# Minibinder variants against D-aminoacyl-tRNA deacylase

The starting design is a 79-residue minibinder set against D-aminoacyl-tRNA deacylase. All structures and binding effects here are model predictions, and experiments might show something different.

Target sequence: MRALVQRVARASVRVDGETVGEIGAGLLVLLGVTHGDGEREALRLAEKVRALRVFPDADGRMNEPLGPRREVLCISQFTLYGDARKGTRPSYVAAAPPDVAAPLYERVCELLDARRGVFGAHMEVELVNDGPVTLLVEVAPQ

Starting design: MASDLFGGWTLIKQTYREGGKERRLKQVLLSAPADEDRPALPAVVSQLEDSDELVASFNGKRFPLTPEEEAFVREILAR

Co-folded model of the target and the binder:
Amino acid sequence: MRALVQRVARASVRVDGETVGEIGAGLLVLLGVTHGDGEREALRLAEKVRALRVFPDADGRMNEPLGPRREVLCISQFTLYGDARKGTRPSYVAAAPPDVAAPLYERVCELLDARRGVFGAHMEVELVNDGPVTLLVEVAPQ
Amino acid sequence: MASDLFGGWTLIKQTYREGGKERRLKQVLLSAPADEDRPALPAVVSQLEDSDELVASFNGKRFPLTPEEEAFVREILAR
Repeated sequence: MRALVQRVARASVRVDGETVGEIGAGLLVLLGVTHGDGEREALRLAEKVRALRVFPDADGRMNEPLGPRREVLCISQFTLYGDARKGTRPSYVAAAPPDVAAPLYERVCELLDARRGVFGAHMEVELVNDGPVTLLVEVAPQ
Repeated sequence: MASDLFGGWTLIKQTYREGGKERRLKQVLLSAPADEDRPALPAVVSQLEDSDELVASFNGKRFPLTPEEEAFVREILAR
């Protein structure tokens, strides 16, 4: 399971012109699910995301994890399992099918108390970067 | 299904600060795969500011766009 994590001043997601999720200061999380991912990988990924020390402390150093005043917006992004090492186009064979990925996406959103996009929909995401701070977090399936 | 040429997509509009100036980046990603008979877009197609140049890239590797792919992506970027 992979998460691309961006620190934001704000972010929102629209589907069919309507806002379906919106946050102020916090994290935008793009989630990818691979074959063999389950409840354990969802729990561990959420744990890693919540433990990221990417927020300033009293001295302005990035020493603080996700706090109670900061929110998460989580959207599904299967292309995090793209493999561009071979050929002239990325391969997405490592991405789990929608019937496996969608429940695990919803589970991670629950564990992060996240605002959500719509799985597999056409989405318009708008964000203001806070940094930039961008990190890739991974939990390999058992 | 024959109706989905490139699958589901996500348009990301980012604002960030660089050298005290506000910068904008637009990106198009796939949110669902295209069908087996149609090529998927390259993983990420980026437009910096109002540039006419599109950059299709994944993990630092650059990919060419077909005219069909470019027209489709430009339609999304205009939203």

The binder's first strand, from Trp9 to Thr15, pairs through backbone hydrogen bonds with the target strand running from Met123 to Asn129. Binder residues 29 to 33 lie around target Gln77 and Phe78, and reach Gly120 and Ala121. Binder Phe58, Lys61, Phe63 and Glu69 meet the target loop between Gly82 and Pro90.

Every substitution is in the binder. Each variant is made from, and compared with, the best design so far, called the parent sequence.

## L30P/D37E

Binder Leu30, in the second strand, rests against target Phe78 and forms a backbone hydrogen bond to Gln77. Loop residue Asp37 has no lasting target contact.

Computed binding is essentially unchanged, so the parent sequence stays. Pro30 touches target Phe78 and Thr79 but lacks the Gln77 bond, possibly an even trade. Glu37 also stays clear of the target.

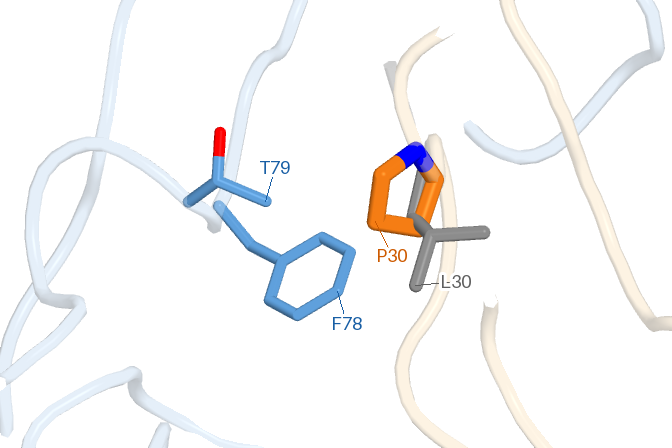
L30P beside target Phe78 and Thr79, with the old side chain in gray, the new one in orange and target residues in blue. Only one of the repeated predictions is pictured each time, with dashes for its possible hydrogen bonds; the text counts only contacts that most of the models share.

## I12V/Q14L/E69F

In the first strand, binder Ile12 grazes target Leu30, Val125 and Leu127, while Gln14 contacts Leu127 and hydrogen-bonds to Asn129. Helix residue Glu69 forms a salt bridge with target Arg89.

The variant scores below the parent sequence and is dropped. Val12 remains marginal, Leu14 keeps only the Leu127 contact, and Phe69 finds no steady partner. Replacing polar partners of target Asn129 and Arg89 with hydrophobic groups is a plausible cost.

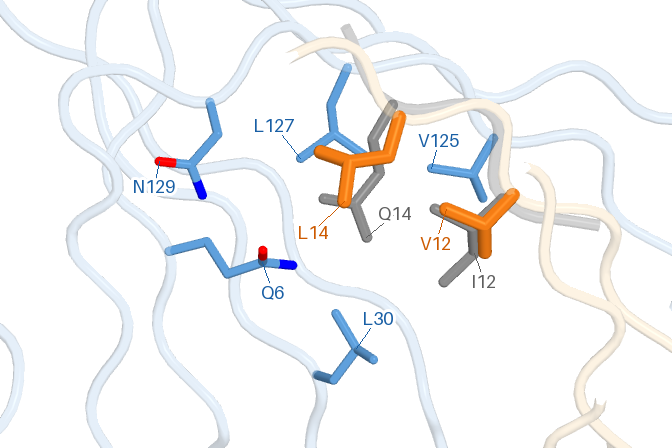
Q14L and I12V with target Gln6, Leu30, Val125, Leu127 and Asn129.

## L30P/P42G

Binder Leu30 again starts against target Gln77 and Phe78. Pro42, in a loop, only brushes target Arg89, Pro90 and Tyr92.

The modelled interaction gets stronger, and this becomes the parent sequence. Pro30 touches Phe78 and Thr79, this time retaining the Gln77 bond. Gly42 remains peripheral, but binder Pro64 gains a backbone hydrogen bond to target Arg89. Since L30P made no difference alongside D37E, glycine's flexibility may be helping, though neither substitution is tested alone.

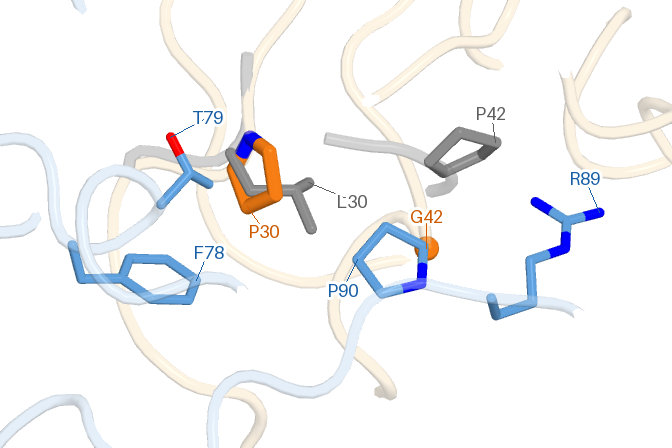
L30P and P42G with target Phe78, Thr79, Arg89 and Pro90.

## Y16A/G42A

Binder Tyr16 lies against target Asn129 at the end of the paired strand. Gly42 sits loosely by target Arg89, Pro90 and Tyr92.

Computed binding goes down sharply, and the variant is discarded. Ala42 gains contact with Arg89 and a backbone hydrogen bond to Tyr92. Ala16 hardly reaches Asn129, however, and binder Gln14 and Thr15 each lose a hydrogen bond to it. This end of the strand may be loosening.

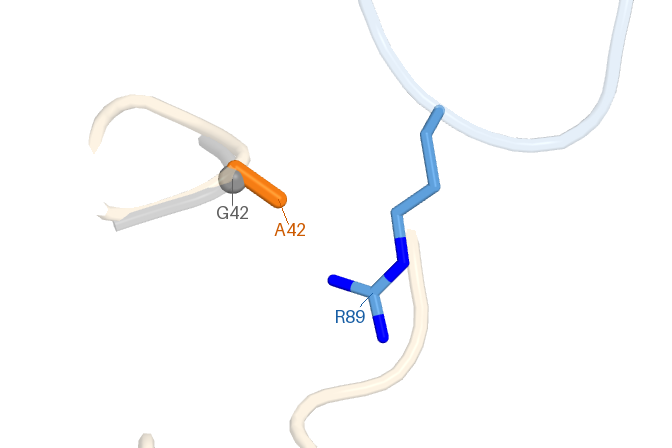
G42A next to target Arg89.

## Y16H/P33M/E69D

Binder Tyr16 contacts target Asn129, loop residue Pro33 leans on target Phe78, and Glu69 pairs with target Arg89.

The predicted effect is strongly negative, leaving the parent sequence in place. His16 shifts to target Pro132, and binder Gln14 and Thr15 again lose bonds to Asn129. Met33 reaches Phe78 and Tyr92. Asp69 keeps its charge but seems too short for the salt bridge. Any of these changes could contribute.

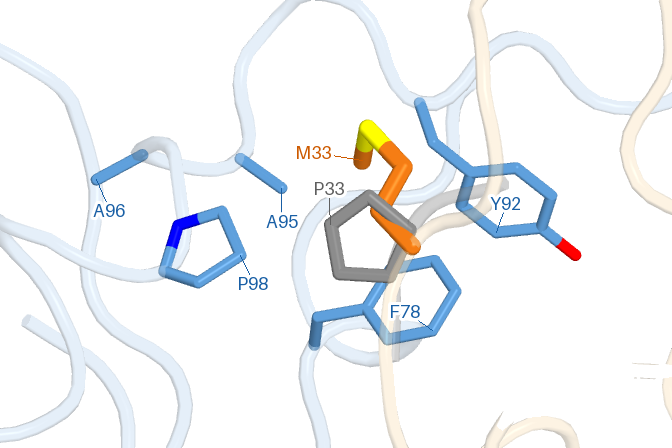
P33M among target Phe78, Tyr92, Ala95, Ala96 and Pro98.

## Y16P/P33A

These substitutions replace binder Tyr16, beside target Asn129, and Pro33, beside target Phe78.

The variant scores far below the parent sequence and is not kept. Its placement on the target is too uncertain for contacts to be read. Proline lacks a backbone NH and may distort the strand, while alanine removes a constraint from the loop, but both explanations are conjecture.

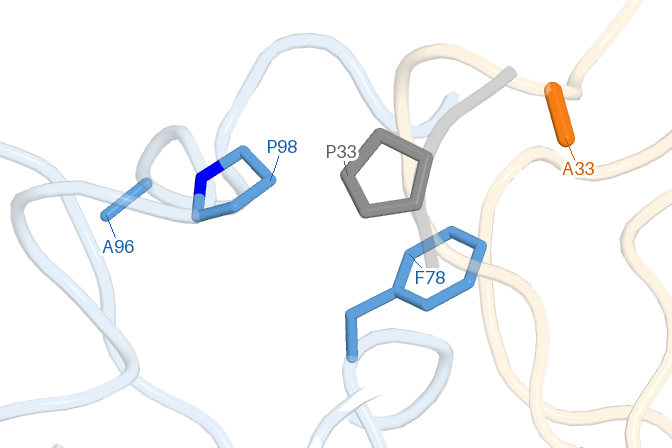
P33A with target Phe78, Ala96 and Pro98, the variant overlaid on the parent's pose.

## L29V/F63L/R79Q

Binder Leu29 touches target Gln77, and Phe63, in the fifth strand, spans target Thr88, Arg89 and Pro90. The terminal binder residue, Arg79, contacts target Glu124.

This combination underperforms in silico and is set aside. Val29 only skims Gln77 and Thr79, Leu63 retains just Thr88, and Gln79 disengages. Binder Lys13 gains a salt bridge with Glu124, apparently without compensating. A flat aromatic ring may cover the target loop better than leucine does.

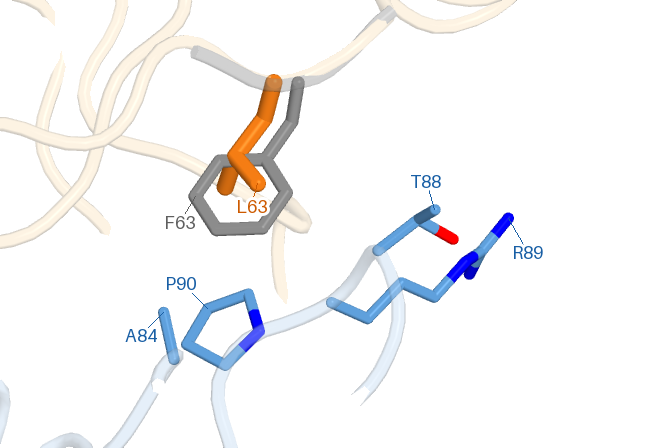
F63L with target Ala84, Thr88, Arg89 and Pro90.

## G8A/D37E/F58L

Binder Gly8, just before the first strand, grazes target His122, and Asp37 has no stable partner. Phe58, in the fourth strand, contacts target Thr79, Gly82, Ala84, Pro90 and Tyr92.

Computed binding goes up, and all three substitutions are carried forward. Ala8 meets target Ala121, Leu58 exchanges Thr79 for Asp83, and Glu37 stays unengaged. Binder Gly42 gains a backbone hydrogen bond to Tyr92. Better fit at position 8 or 58 may explain the gain, which comes even though Thr15 loses a bond to target Asn129 and Tyr16 loses its contact there.

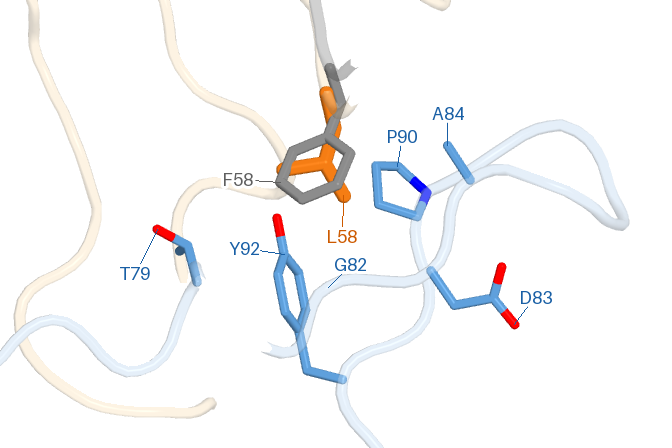
F58L among target Thr79, Gly82, Asp83, Ala84, Pro90 and Tyr92.

## A32E/L58W/F63A

Binder Ala32 lies loosely by target Phe78 and Gly120. Leu58 touches target Gly82, Asp83, Ala84, Pro90 and Tyr92, while Phe63 covers Ala84 and Thr88 through Pro90.

The modelled interaction gets weaker, so the parent sequence stands. Glu32 remains marginal, and Trp58 adds Thr79 to leucine's contacts. Ala63 loses hold of the target altogether. As with F63L, removing the ring is a likely cost, although other substitutions accompany it both times.

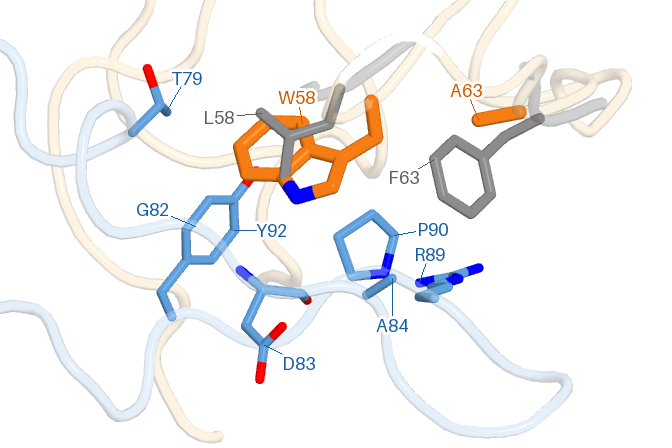
L58W and F63A with target Thr79, Gly82, Asp83, Ala84, Arg89, Pro90 and Tyr92.

## A8V/L11E

Binder Ala8 touches target Ala121, and Leu11 pairs through its backbone with target Met123 and Val125.

The predicted effect is negative and large, and neither substitution is kept. Val8 adds contact with target His122. Glu11 preserves the pairing but places a negative charge near target Glu124, with which binder Trp9 loses contact. Charge repulsion is a reasonable suspect.

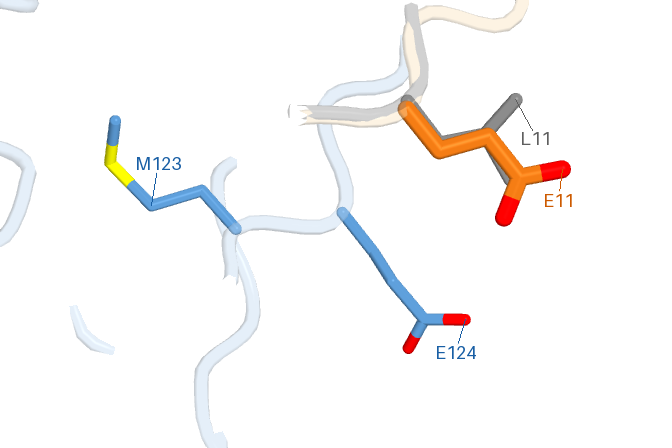
L11E beside target Met123 and Glu124.

## L29A/L58V

Binder Leu29 rests on target Gln77, while Leu58 sits against target Gly82 through Ala84, Pro90 and Tyr92.

The variant scores level with the parent sequence, which is retained. Ala29 scarcely reaches Gln77, and Val58 keeps only Gly82 and Pro90. New contacts elsewhere, including binder Ile12 with target Val125 and binder Val44 with target Thr79, may offset the losses. Neither position appears to require leucine's full bulk.

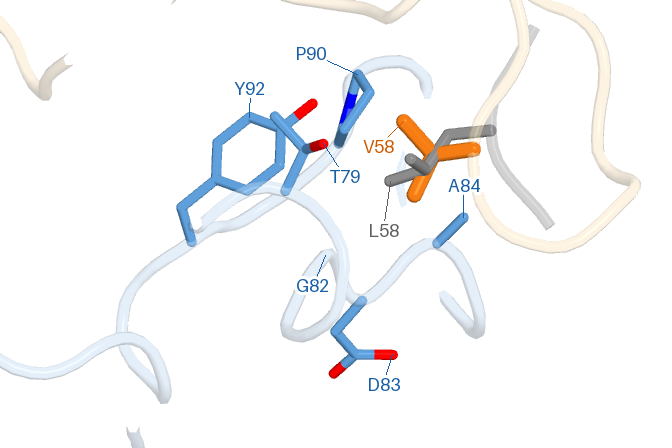
L58V with target Thr79, Gly82, Asp83, Ala84, Pro90 and Tyr92.

## R38K/L48Y

Neither binder Arg38, in a loop, nor Leu48, in the third strand, makes a persistent target contact.

The pair outperforms the parent sequence in silico and replaces it. Lys38 and Tyr48 also stay off the target. Binder Ile12 gains contact with target Val125 and Tyr16 regains Asn129, while Gln14 and Thr15 lose some packing. The contacts do not clearly explain the result; an effect through the binder's own fold is possible.

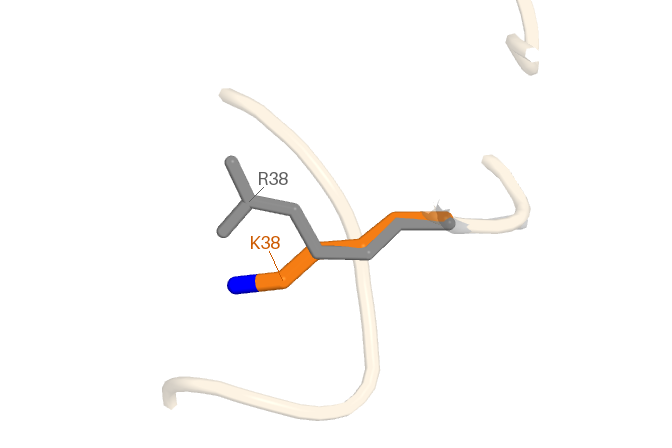
R38K, with no target residue near enough to be drawn.

## S31G/P33M

Binder Ser31 touches target Gly120 and hydrogen-bonds to the backbone of Ala121. Pro33 contacts target Phe78 and Pro98.

Computed binding goes down, and the variant is dropped. Gly31 has no hydroxyl to supply that bond, and Met33 exchanges Pro98 for Pro97. Binder Pro64 also loses its bond to target Arg89. Both substitutions add flexibility, which may leave the loop less well organized for binding.

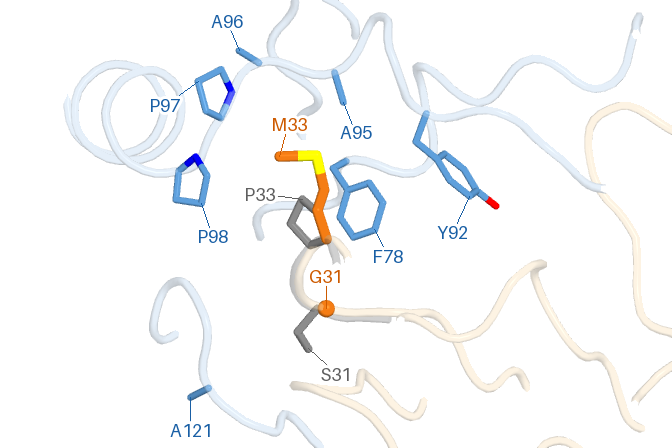
P33M and S31G with target Phe78, Tyr92, Ala95 through Pro98, and Ala121.

## L11F/Y16F/K61R

Binder Leu11 pairs with target Met123 and Val125, and Tyr16 contacts target Asn129. Lys61 touches target Ala84 and hydrogen-bonds to the backbone of Ala84 and Gly87.

The predicted effect is negative, so the parent sequence is unchanged. Phe11 and Arg61 reproduce the earlier contacts, while Phe16 draws back from Asn129. The missing hydroxyl could matter, but these small contact changes leave the cause uncertain.

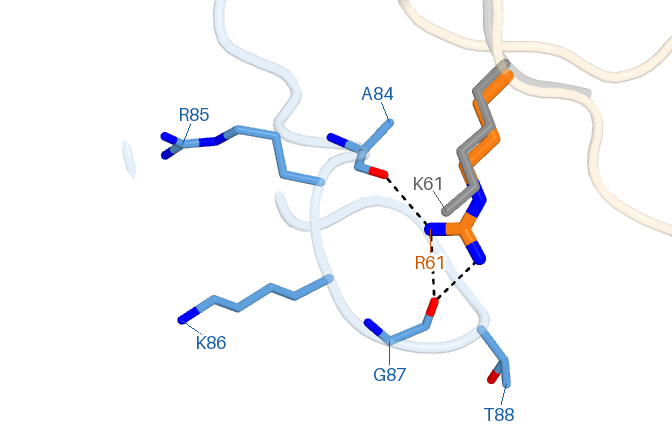
K61R along target Ala84, Arg85, Lys86, Gly87 and Thr88.

## L11Y/T15Y

Both binder residues belong to the paired strand: Leu11 bonds with target Met123 and Val125, and Thr15 with Leu127 and Asn129.

The modelled interaction gets much weaker, and the variant is discarded. No reliable binding arrangement emerges, so there are no contacts to interpret. Two bulky rings might hinder the pairing, and threonine's strong preference for strands is also lost.

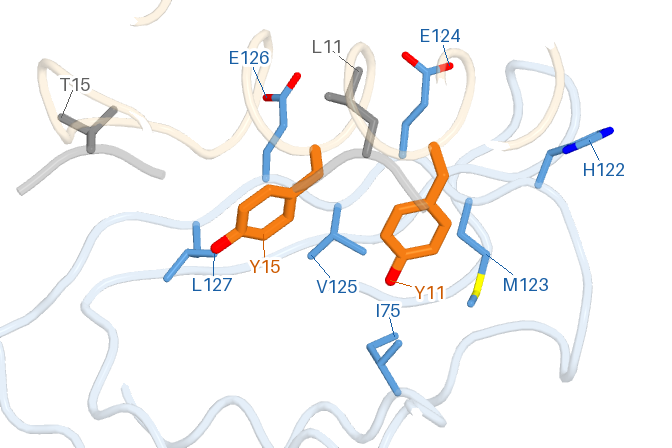
L11Y and T15Y with target Ile75 and His122 through Leu127, the variant overlaid on the parent's pose.

## L29Y/A32I

Binder Leu29 contacts target Gln77, and Ala32 lightly brushes target Phe78 and Gly120.

The variant scores below the parent sequence and is not adopted. Tyr29 still meets only Gln77, and Ile32 stays marginal, now also near target Phe119. Binder Ser31 loses contact with target Gly120, Leu58 with Asp83, and Pro64 with Arg89. The extra bulk may nudge the binder out of position.

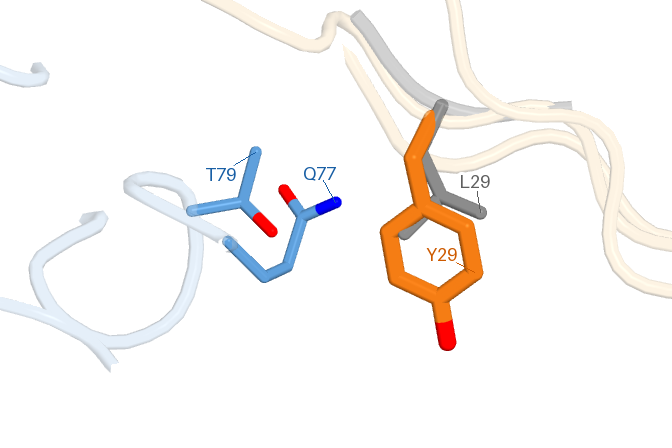
L29Y beside target Gln77 and Thr79.

## The resulting design

The best design is the R38K/L48Y variant, which carries G8A/L30P/D37E/R38K/P42G/L48Y/F58L relative to the start. It scores far above the starting design, and its interface is predicted with confidence.

Final sequence: MASDLFGAWTLIKQTYREGGKERRLKQVLPSAPADEEKPALGAVVSQYEDSDELVASLNGKRFPLTPEEEAFVREILAR

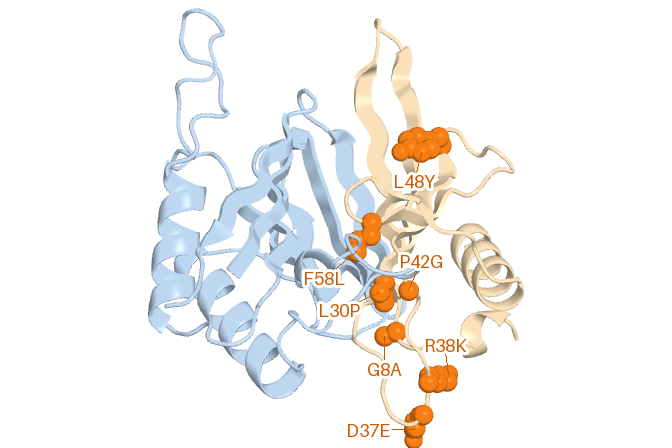
The whole final complex, with the target in pale blue, the binder in pale orange and side chains that differ from the start as orange spheres.

## What the predictions favor for this target

The predictions favor a binder strand paired with target Met123 through Asn129. Binder Trp9 meets target His122 and Glu124, while Gln14, Thr15 and Tyr16 gather around Asn129. Every variant replacing Leu11 or Tyr16 underperforms in silico, though always in company with other substitutions.

Around target Phe78 and Ala121, the favored binder residues are compact: Ala8, prolines at 30 and 33, and a hydrogen-bonding Ser31.

At the target loop from Gly82 to Tyr92, the predictions favor an aromatic ring at binder position 63, lysine at 61 to reach the backbone, and glutamate at 69, long enough to pair with Arg89. Position 58 suits a moderate aliphatic side chain such as leucine or valine, and position 42 suits glycine. Binder Lys38 and Tyr48 are favored as a pair despite lying off the interface.

The changes to avoid, on this computed evidence, are negative charge near target Glu124, proline or added aromatic bulk along the paired strand, enlarging binder positions 29 and 32 together, and removing the rings of Pro33 or Phe63.